Side-chain changes in an antibody against an EfeO-type cupredoxin-like protein

The target is an EfeO-type cupredoxin-like domain-containing protein from Alteromonadales, or possibly one domain of it: MRCWLVLTFLFTASALAELPQVELRLKDHLFYPSLLKVPAGQKIKLRVHNQDATTEEFDSFDLNREKVLFPNSSTTIYIGPLYPGEYHFFGEFNPNQAQGIIIALPDKEVPDAQ

The starting binder is an antibody Fv with a heavy and a light chain: VH: QVQLQQSGPRLVRPSQTLSLTCAISGLSVSNSNAIWSWIRQSPSRGLEWLGRTYYKDRWHNDYAVSVKSRITVNPDTSRNQFTLQLNSVTPEDTALYYCARSMLFLGGGVFGYWGQGTLVTVSS VL: QSALTQPASVSGSPGQSITISCTGTSSDVGDLITATWYQQHPDKAPKVLLYYVDIRAYGVSSRFSGSKSGNTASLTISGLQAEDQADYHCSSRLSSDTVVFGGGTKLTVL

Here is the predicted structure of the unmutated complex.
Amino acid sequence: MRCWLVLTFLFTASALAELPQVELRLKDHLFYPSLLKVPAGQKIKLRVHNQDATTEEFDSFDLNREKVLFPNSSTTIYIGPLYPGEYHFFGEFNPNQAQGIIIALPDKEVPDAQ
Amino acid sequence: QVQLQQSGPRLVRPSQTLSLTCAISGLSVSNSNAIWSWIRQSPSRGLEWLGRTYYKDRWHNDYAVSVKSRITVNPDTSRNQFTLQLNSVTPEDTALYYCARSMLFLGGGVFGYWGQGTLVTVSS
Amino acid sequence: QSALTQPASVSGSPGQSITISCTGTSSDVGDLITATWYQQHPDKAPKVLLYYVDIRAYGVSSRFSGSKSGNTASLTISGLQAEDQADYHCSSRLSSDTVVFGGGTKLTVL
């Protein structure tokens, strides 16, 4: 049985291939949380759970991303690698209510740039 | 390491112009992630952001509504400093004035470096 | 009237936890997702403690934590120490990208 190979591959693949994953919910035309904190310089797996019975679209000029969010379903959106900064997003069909910000932070704490 | 050193007169007469200078060491005033602000503090009003200058593809300025008609904040790249000019001062402008630095990638609202402060009295 | 309201003073004894509130009074402040906290000792410039509600600045003790609910951000100091006696200021970005400060809170350590 090659069980050691499967376990070794899973550990190494998970440690090296796994992207940081961030959760986002849409309910009553609002994103939760409205502020997402992500590491800069890494590709991010964003999991969006549309808990509304209506279609929405995740939209962001700052991320150059558009993705349809089907009712009562989950959608994966890949973003980055991002430079440090703020990245605004909104729901295309409810833009005044469905809003949020992704803040990409450097790996080390930065009280102010040096 | 970034340091901010303030200079300027501590006594200004009413109706005159308050001028302060903030000398920067350890970073260029034209660094594209740095934002250079003036903030004042008084017992009656607490901390009050006045305005800023920063370089991102070009020089930008933003000013607080309360002082917008009287304020100018200018960079000086040759001396690596930035200045405050506040026109037509009154005793209400008596305060401890700080220069401060924030970062553009944090949206400019987090002031991590401060000058030593200059107490300016506006009096006859 | 400041767009951010803080209590004028709070007090606590060594070892206790205390909380300082910062409440937005206008729509320009929004839901305080950019809430920032500063500590200021006498005759010193303010020092950043927290930004974006709950991110600690470099070198800040984990005794300082932040949260928000609705239009109120909160700074909590656990394990209160004599050196924590200071003025505390909150700030936020407005929708115009300008900055507003709260009126400040004097913390007395009994």

Numbering is sequential along each chain and follows no antibody scheme. Binder residues are marked heavy or light, and all others belong to the target. Every structure and effect on binding described here comes from computation, with no experiment behind it.

The site includes strands carrying Leu35, Lys37, Glu86, Ile101, Ile103 and Leu105, a loop at Pro84, and a tail running from Pro106 to Gln114. The light chain covers the strands, where light Asp54 forms a salt bridge with Lys37, and light Arg93 and light Tyr52 engage Glu86. The heavy chain's CDR-H3 loop meets Pro84, Pro106 and Asp112. Each candidate is made from the best design so far, called the template, and compared with it.

The first candidate carries light I55T in CDR-L2, replacing an isoleucine that rests against Lys37. The modelled interaction gets stronger, and this becomes the template. The threonine hydrogen-bonds to Lys37, which suggests that a small hydroxyl-bearing side chain suits the lysine's charged end better than hydrocarbon does.

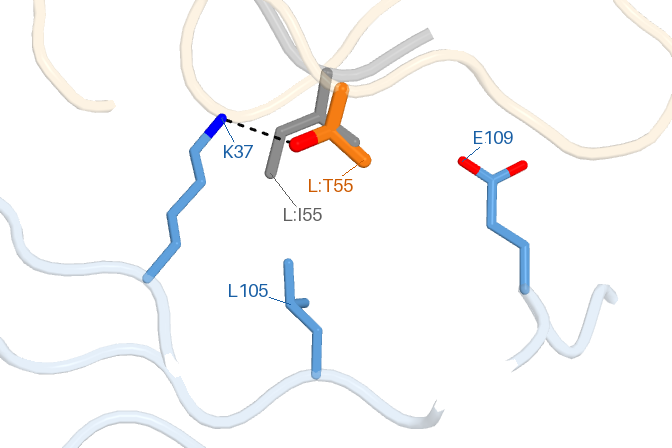
Light I55T is shown with the old side chain in gray, the new one in orange, and target Lys37, Leu105 and Glu109 in blue. Throughout, dashed lines are the polar contacts of just the one model drawn; the text counts only contacts that most of the models share.

Heavy L27Y changes a CDR-H1 leucine that touches Gln114 at the target's very end. Predicted binding stays about the same, so the template is kept. The tyrosine finds no lasting contact, which implies that the leucine's contact is worth little.

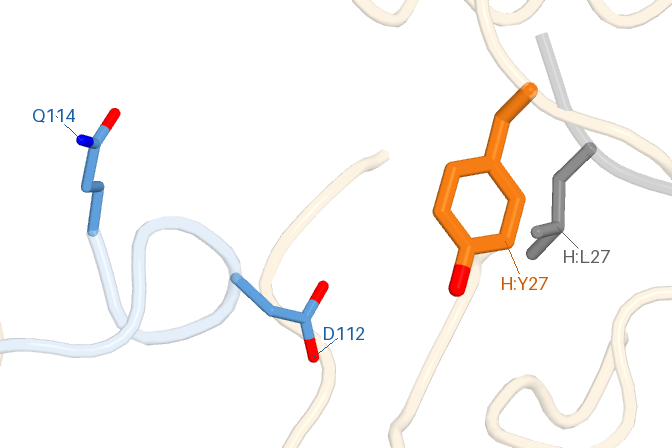
Heavy L27Y is shown with target Asp112 and Gln114.

Light I33F alters a CDR-L1 isoleucine lying against Leu35 and Ile101. The predicted effect is neutral, and the isoleucine stays. The binder shifts its position, but the phenylalanine meets the same residues, so either hydrophobic side chain seems adequate here.

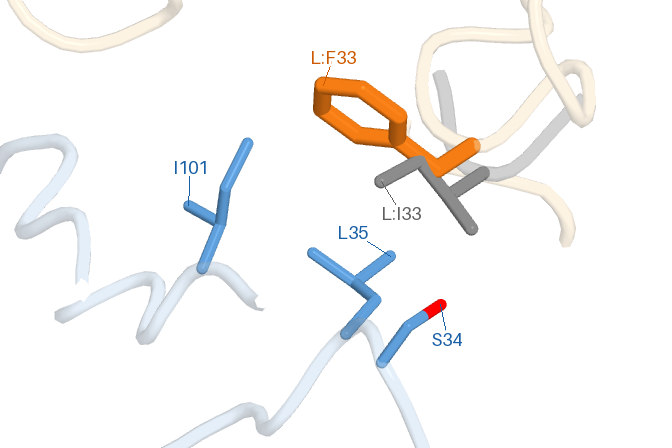
Light I33F is shown with target Ser34, Leu35 and Ile101.

Light I33W/R93Y replaces that same isoleucine and the CDR-L3 arginine that pairs with Glu86. This candidate is less likely to bind, by the model, and is set aside. Neither new ring holds a steady contact. The binder moves, bringing light Leu32 onto Gln99 and Ile101, while light Thr34 takes over from light Tyr52 at Leu35. Losing the salt bridge is a plausible cost, but it cannot be separated from the tryptophan's effect.

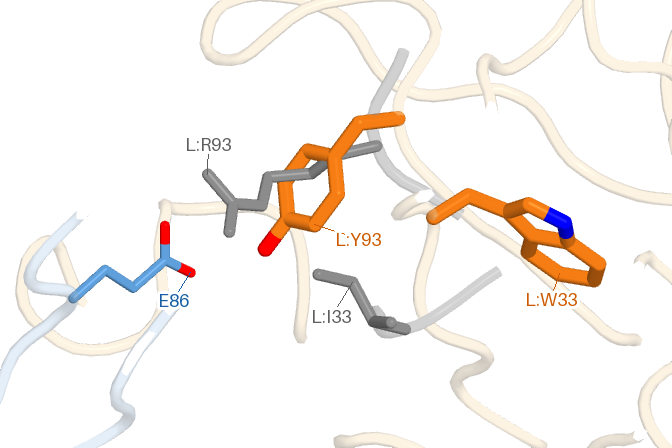
Light I33W/R93Y is shown with target Glu86, the old binder laid onto the new pose.

Heavy L106F/Y113I makes two changes in CDR-H3. The leucine only grazes Glu86, Ile103 and Leu105, and the tyrosine leans on Asp112. Together the edits are expected to help, and both enter the template. Heavy Phe106 settles against Leu105 and Pro106, while heavy Ile113 hardly reaches Asp112. Heavy Arg101 loses its salt bridge to Asp112, and light Tyr52 leaves Leu35. A broad ring on nonpolar surface may outweigh those losses, although this comparison isolates neither edit.

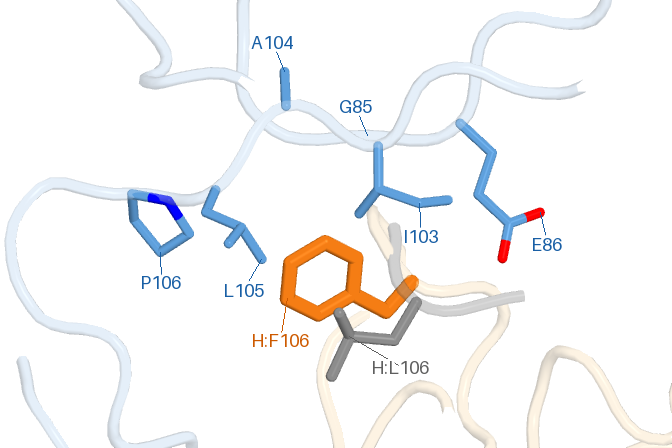
Heavy L106F is shown with target Glu86, Ile103, Leu105 and Pro106.

Light Y52Q replaces a CDR-L2 tyrosine that lies against Glu86 and Ile103, hydrogen-bonds to Glu86 and makes a backbone hydrogen bond with Lys37. The modelled interaction gets much weaker, and the tyrosine is retained. The model cannot place this binder reliably, so there are no new contacts to read. Glutamine can form hydrogen bonds, but it probably cannot supply the ring's packing as well.

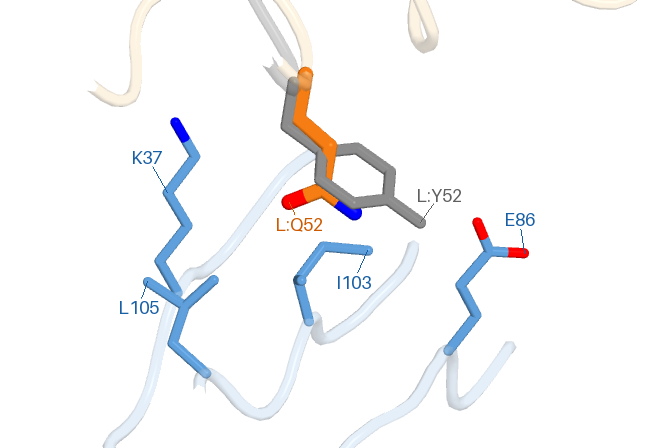
Light Y52Q is laid onto the earlier design's pose, with target Lys37, Glu86, Ile103 and Leu105.

Light T55F changes the threonine that hydrogen-bonds to Lys37 and, in this template, also touches Leu105. The predicted effect is strongly negative, and the edit is dropped. Again no trustworthy arrangement emerges. Phenylalanine lacks the hydroxyl and is much larger, and either difference could matter beside Lys37.

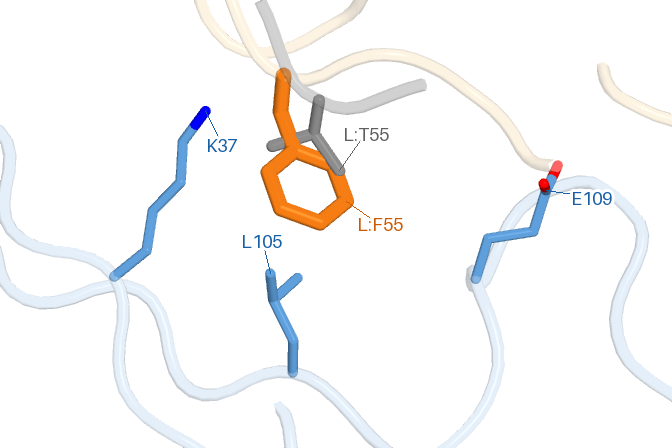
Light T55F is shown with target Lys37, Leu105 and Glu109.

Heavy F105D/light A57L replaces a CDR-H3 phenylalanine resting on Pro84 and a CDR-L2 alanine with no regular target partner. The pair is expected to hurt, so the template stands. The aspartate still touches Pro84, and the leucine reaches Val110 and Pro111. Heavy Arg101 also regains its salt bridge to Asp112, and light Tyr51 meets Leu105. These gains do not explain the result, though putting a charge where a ring covered proline may be costly.

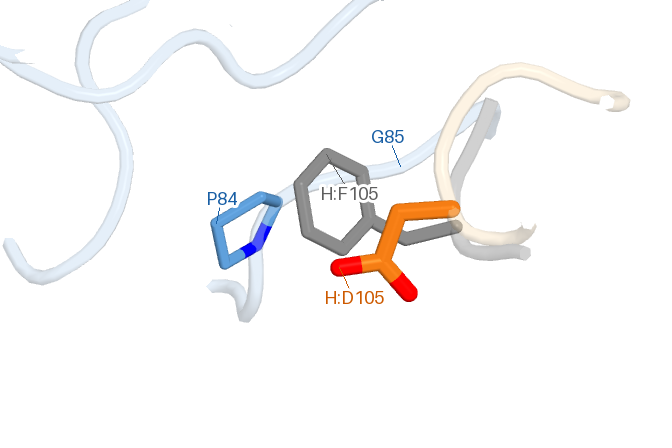
Heavy F105D is shown with target Pro84 and Gly85.

Heavy R101M changes the CDR-H3 arginine, which in the template hydrogen-bonds to the backbone of Pro111. By the model, this candidate is more likely to bind, and it becomes the template. The binder shifts, and the methionine nestles against Val110 and Pro111. Heavy Met103 gains contact with Pro111, heavy Ile113 reaches Val110, and light Tyr58 makes a backbone hydrogen bond with Glu109. A flexible, uncharged side chain probably suits this nonpolar stretch of an otherwise acidic tail.

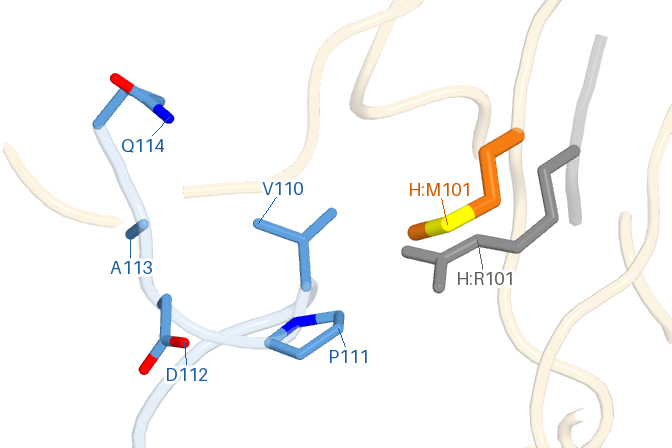
Heavy R101M is shown with the target stretch from Val110 to Gln114.

Heavy F106R puts arginine in place of the ring on Leu105 and Pro106. The modelled interaction weakens, and the edit is not kept. The arginine forms salt bridges with Glu109 and Asp112. As the binder moves, light Tyr51 and light Tyr58 gain contacts with Glu109, and heavy Val2 with Ala113. However, heavy Met101 leaves Val110 and Pro111, and heavy Met103 leaves Pro111. Charge pairs often yield little when water competes for them, and these apparently fail to repay the lost packing.

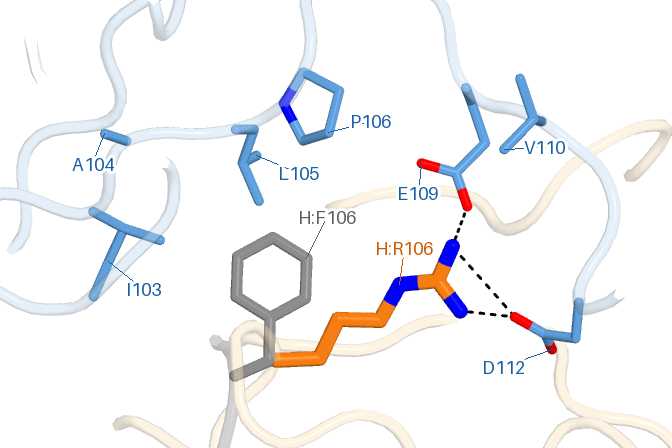
Heavy F106R is shown with target Leu105, Pro106, Glu109 and Asp112.

Heavy F105S/light T55F replaces the ring now spanning Pro84 and Pro106, together with the threonine at Lys37 and Leu105. Binding becomes far less likely, by the model, and neither edit is kept. In a shifted pose, heavy Ser105 and Glu86 hydrogen-bond through their backbones, while light Phe55 lies on Leu105 and Pro106 with no bond to Lys37. Heavy Phe106 reaches Pro84 and light Tyr58 reaches Val110, but heavy Met101 loses Val110 and Pro111, and heavy Met103 loses Pro111. Light T55F alone is strongly unfavorable in an earlier template, so it may account for much of this decline.

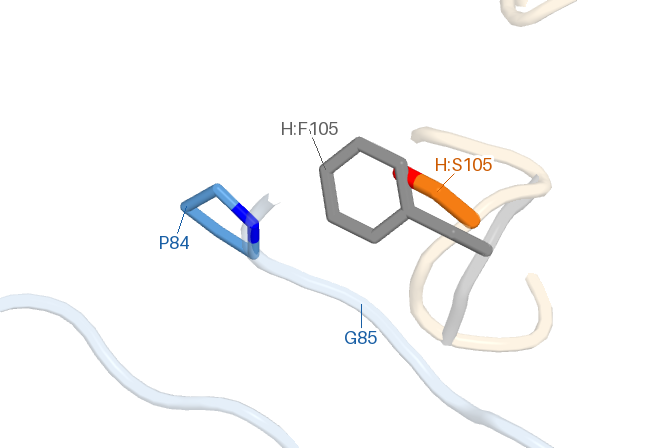
Heavy F105S is shown with target Pro84 and Gly85, the old binder laid onto the new pose.

Light Y51W changes a framework tyrosine that sits against Leu105 and Glu109. A large negative effect is predicted, and the template keeps its tyrosine. The tryptophan holds those partners and adds Pro106, while light Ile33 loses Ile101. These changes do not readily explain so large a drop, though the bigger ring might disturb how the light chain sits.

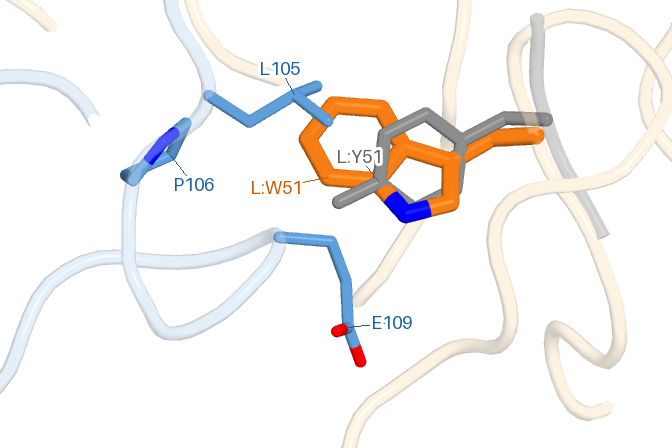
Light Y51W is shown with target Leu105, Pro106 and Glu109.

Light D54G replaces the CDR-L2 aspartate paired with Lys37. The edit is expected to hurt and is left out. Glycine scarcely reaches the lysine, making the missing salt bridge the likeliest cause, perhaps along with a more flexible loop.

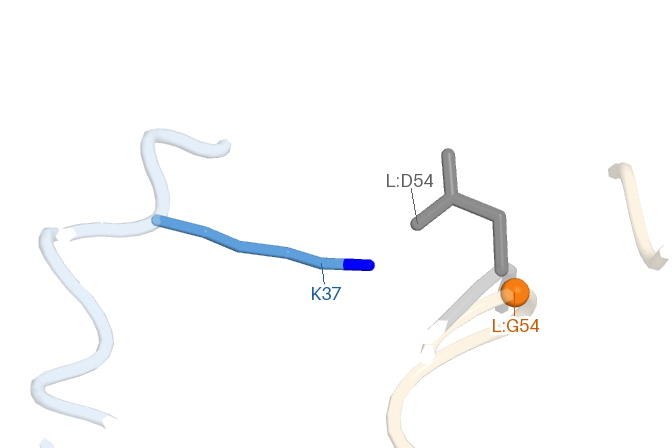
Light D54G is shown with target Lys37.

Heavy F106Q returns to the phenylalanine covering Leu105 and Pro106. The predicted effect is negative, leaving the template unchanged. Glutamine only brushes Glu86 and Glu109. Heavy Gln1 picks up Ala113 and heavy Phe105 picks up Glu109, but these contacts seem a poor exchange for a ring on nonpolar surface.

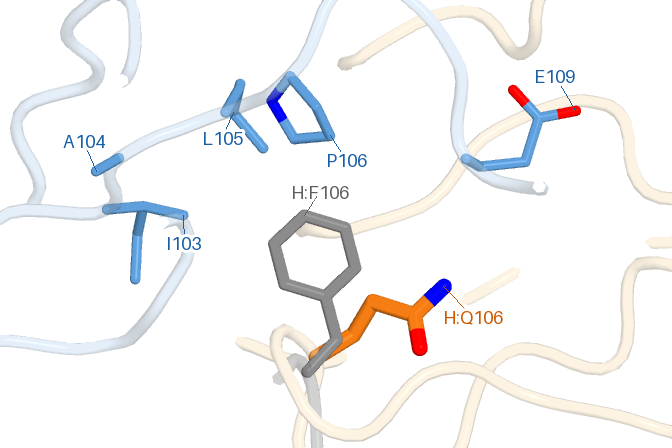
Heavy F106Q is shown with target Leu105, Pro106 and Glu109.

Heavy F105G/light R93Y changes the ring on Pro84 and Pro106 and the arginine paired with Glu86. The modelled interaction gets weaker, and the pair is discarded. The glycine makes a backbone-to-backbone hydrogen bond with Glu86, while the tyrosine has no stable partner. Heavy Phe106 also loses Leu105, and light Ile33 loses Ile101. Lost packing and the lost salt bridge could each contribute, and their shares are unknown.

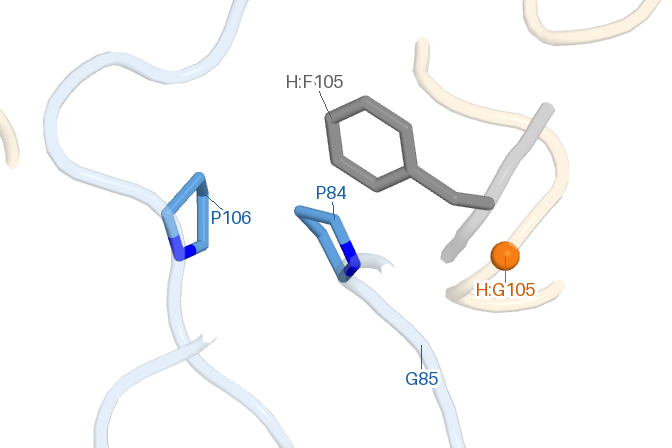
Heavy F105G is shown with target Pro84, Gly85 and Pro106.

Heavy F106V puts a branched hydrophobic side chain where the ring meets Leu105 and Pro106. The model makes this candidate less likely to bind, so phenylalanine stays. Valine touches Pro106 and Glu109 but misses Leu105, which light Tyr52 now meets, and heavy Met101 loses Val110. Hydrophobicity alone appears insufficient here, and the ring's reach and shape probably matter too.

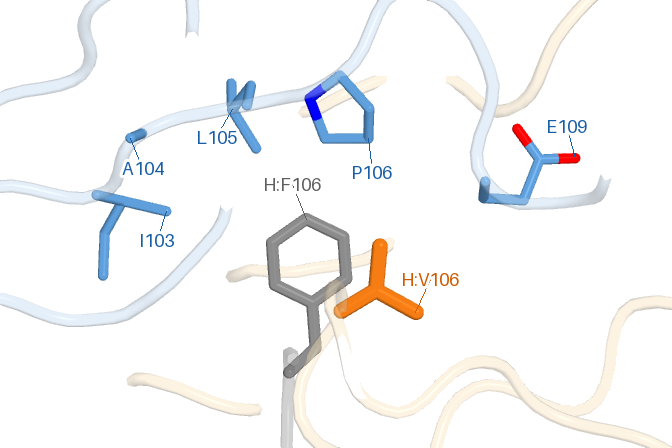
Heavy F106V is shown with target Leu105, Pro106 and Glu109.

The best design of the series carries heavy R101M/L106F/Y113I and light I55T. Its modelled interaction is much stronger than that of the start, and its interface is predicted with moderate confidence.

Its sequence is: VH: QVQLQQSGPRLVRPSQTLSLTCAISGLSVSNSNAIWSWIRQSPSRGLEWLGRTYYKDRWHNDYAVSVKSRITVNPDTSRNQFTLQLNSVTPEDTALYYCAMSMLFFGGGVFGIWGQGTLVTVSS VL: QSALTQPASVSGSPGQSITISCTGTSSDVGDLITATWYQQHPDKAPKVLLYYVDTRAYGVSSRFSGSKSGNTASLTISGLQAEDQADYHCSSRLSSDTVVFGGGTKLTVL

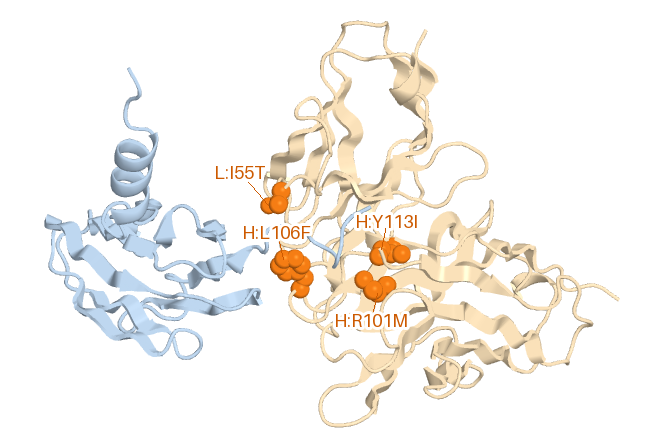
The whole final complex is shown with the target in pale blue, the binder in pale orange, and the side chains that differ from the start as orange spheres.

For this target, the predictions favor a nonpolar CDR-H3 beside a light chain with well-placed polar groups. On the heavy chain, they favor phenylalanine at position 106 against Leu105 and Pro106, over arginine, glutamine or valine. They favor methionine at heavy 101 against Val110 and Pro111, a patch also served by heavy Met103 and heavy Ile113. Heavy Phe105 on Pro84 and Pro106 looks worth keeping, although it is only ever changed alongside another residue.

On the light chain, the predictions favor meeting Lys37 with an acid at light 54 and a small hydroxyl-bearing residue at light 55. They favor meeting Glu86 with light Tyr52 and, on the weaker evidence of paired edits, light Arg93. Light 33 accepts isoleucine or phenylalanine, and heavy 27 accepts leucine or tyrosine. The clearest changes to avoid are tryptophan at light 51, glutamine at light 52 and phenylalanine at light 55. The predictions also disfavor trading the packing along the target's tail for salt bridges with its acidic residues.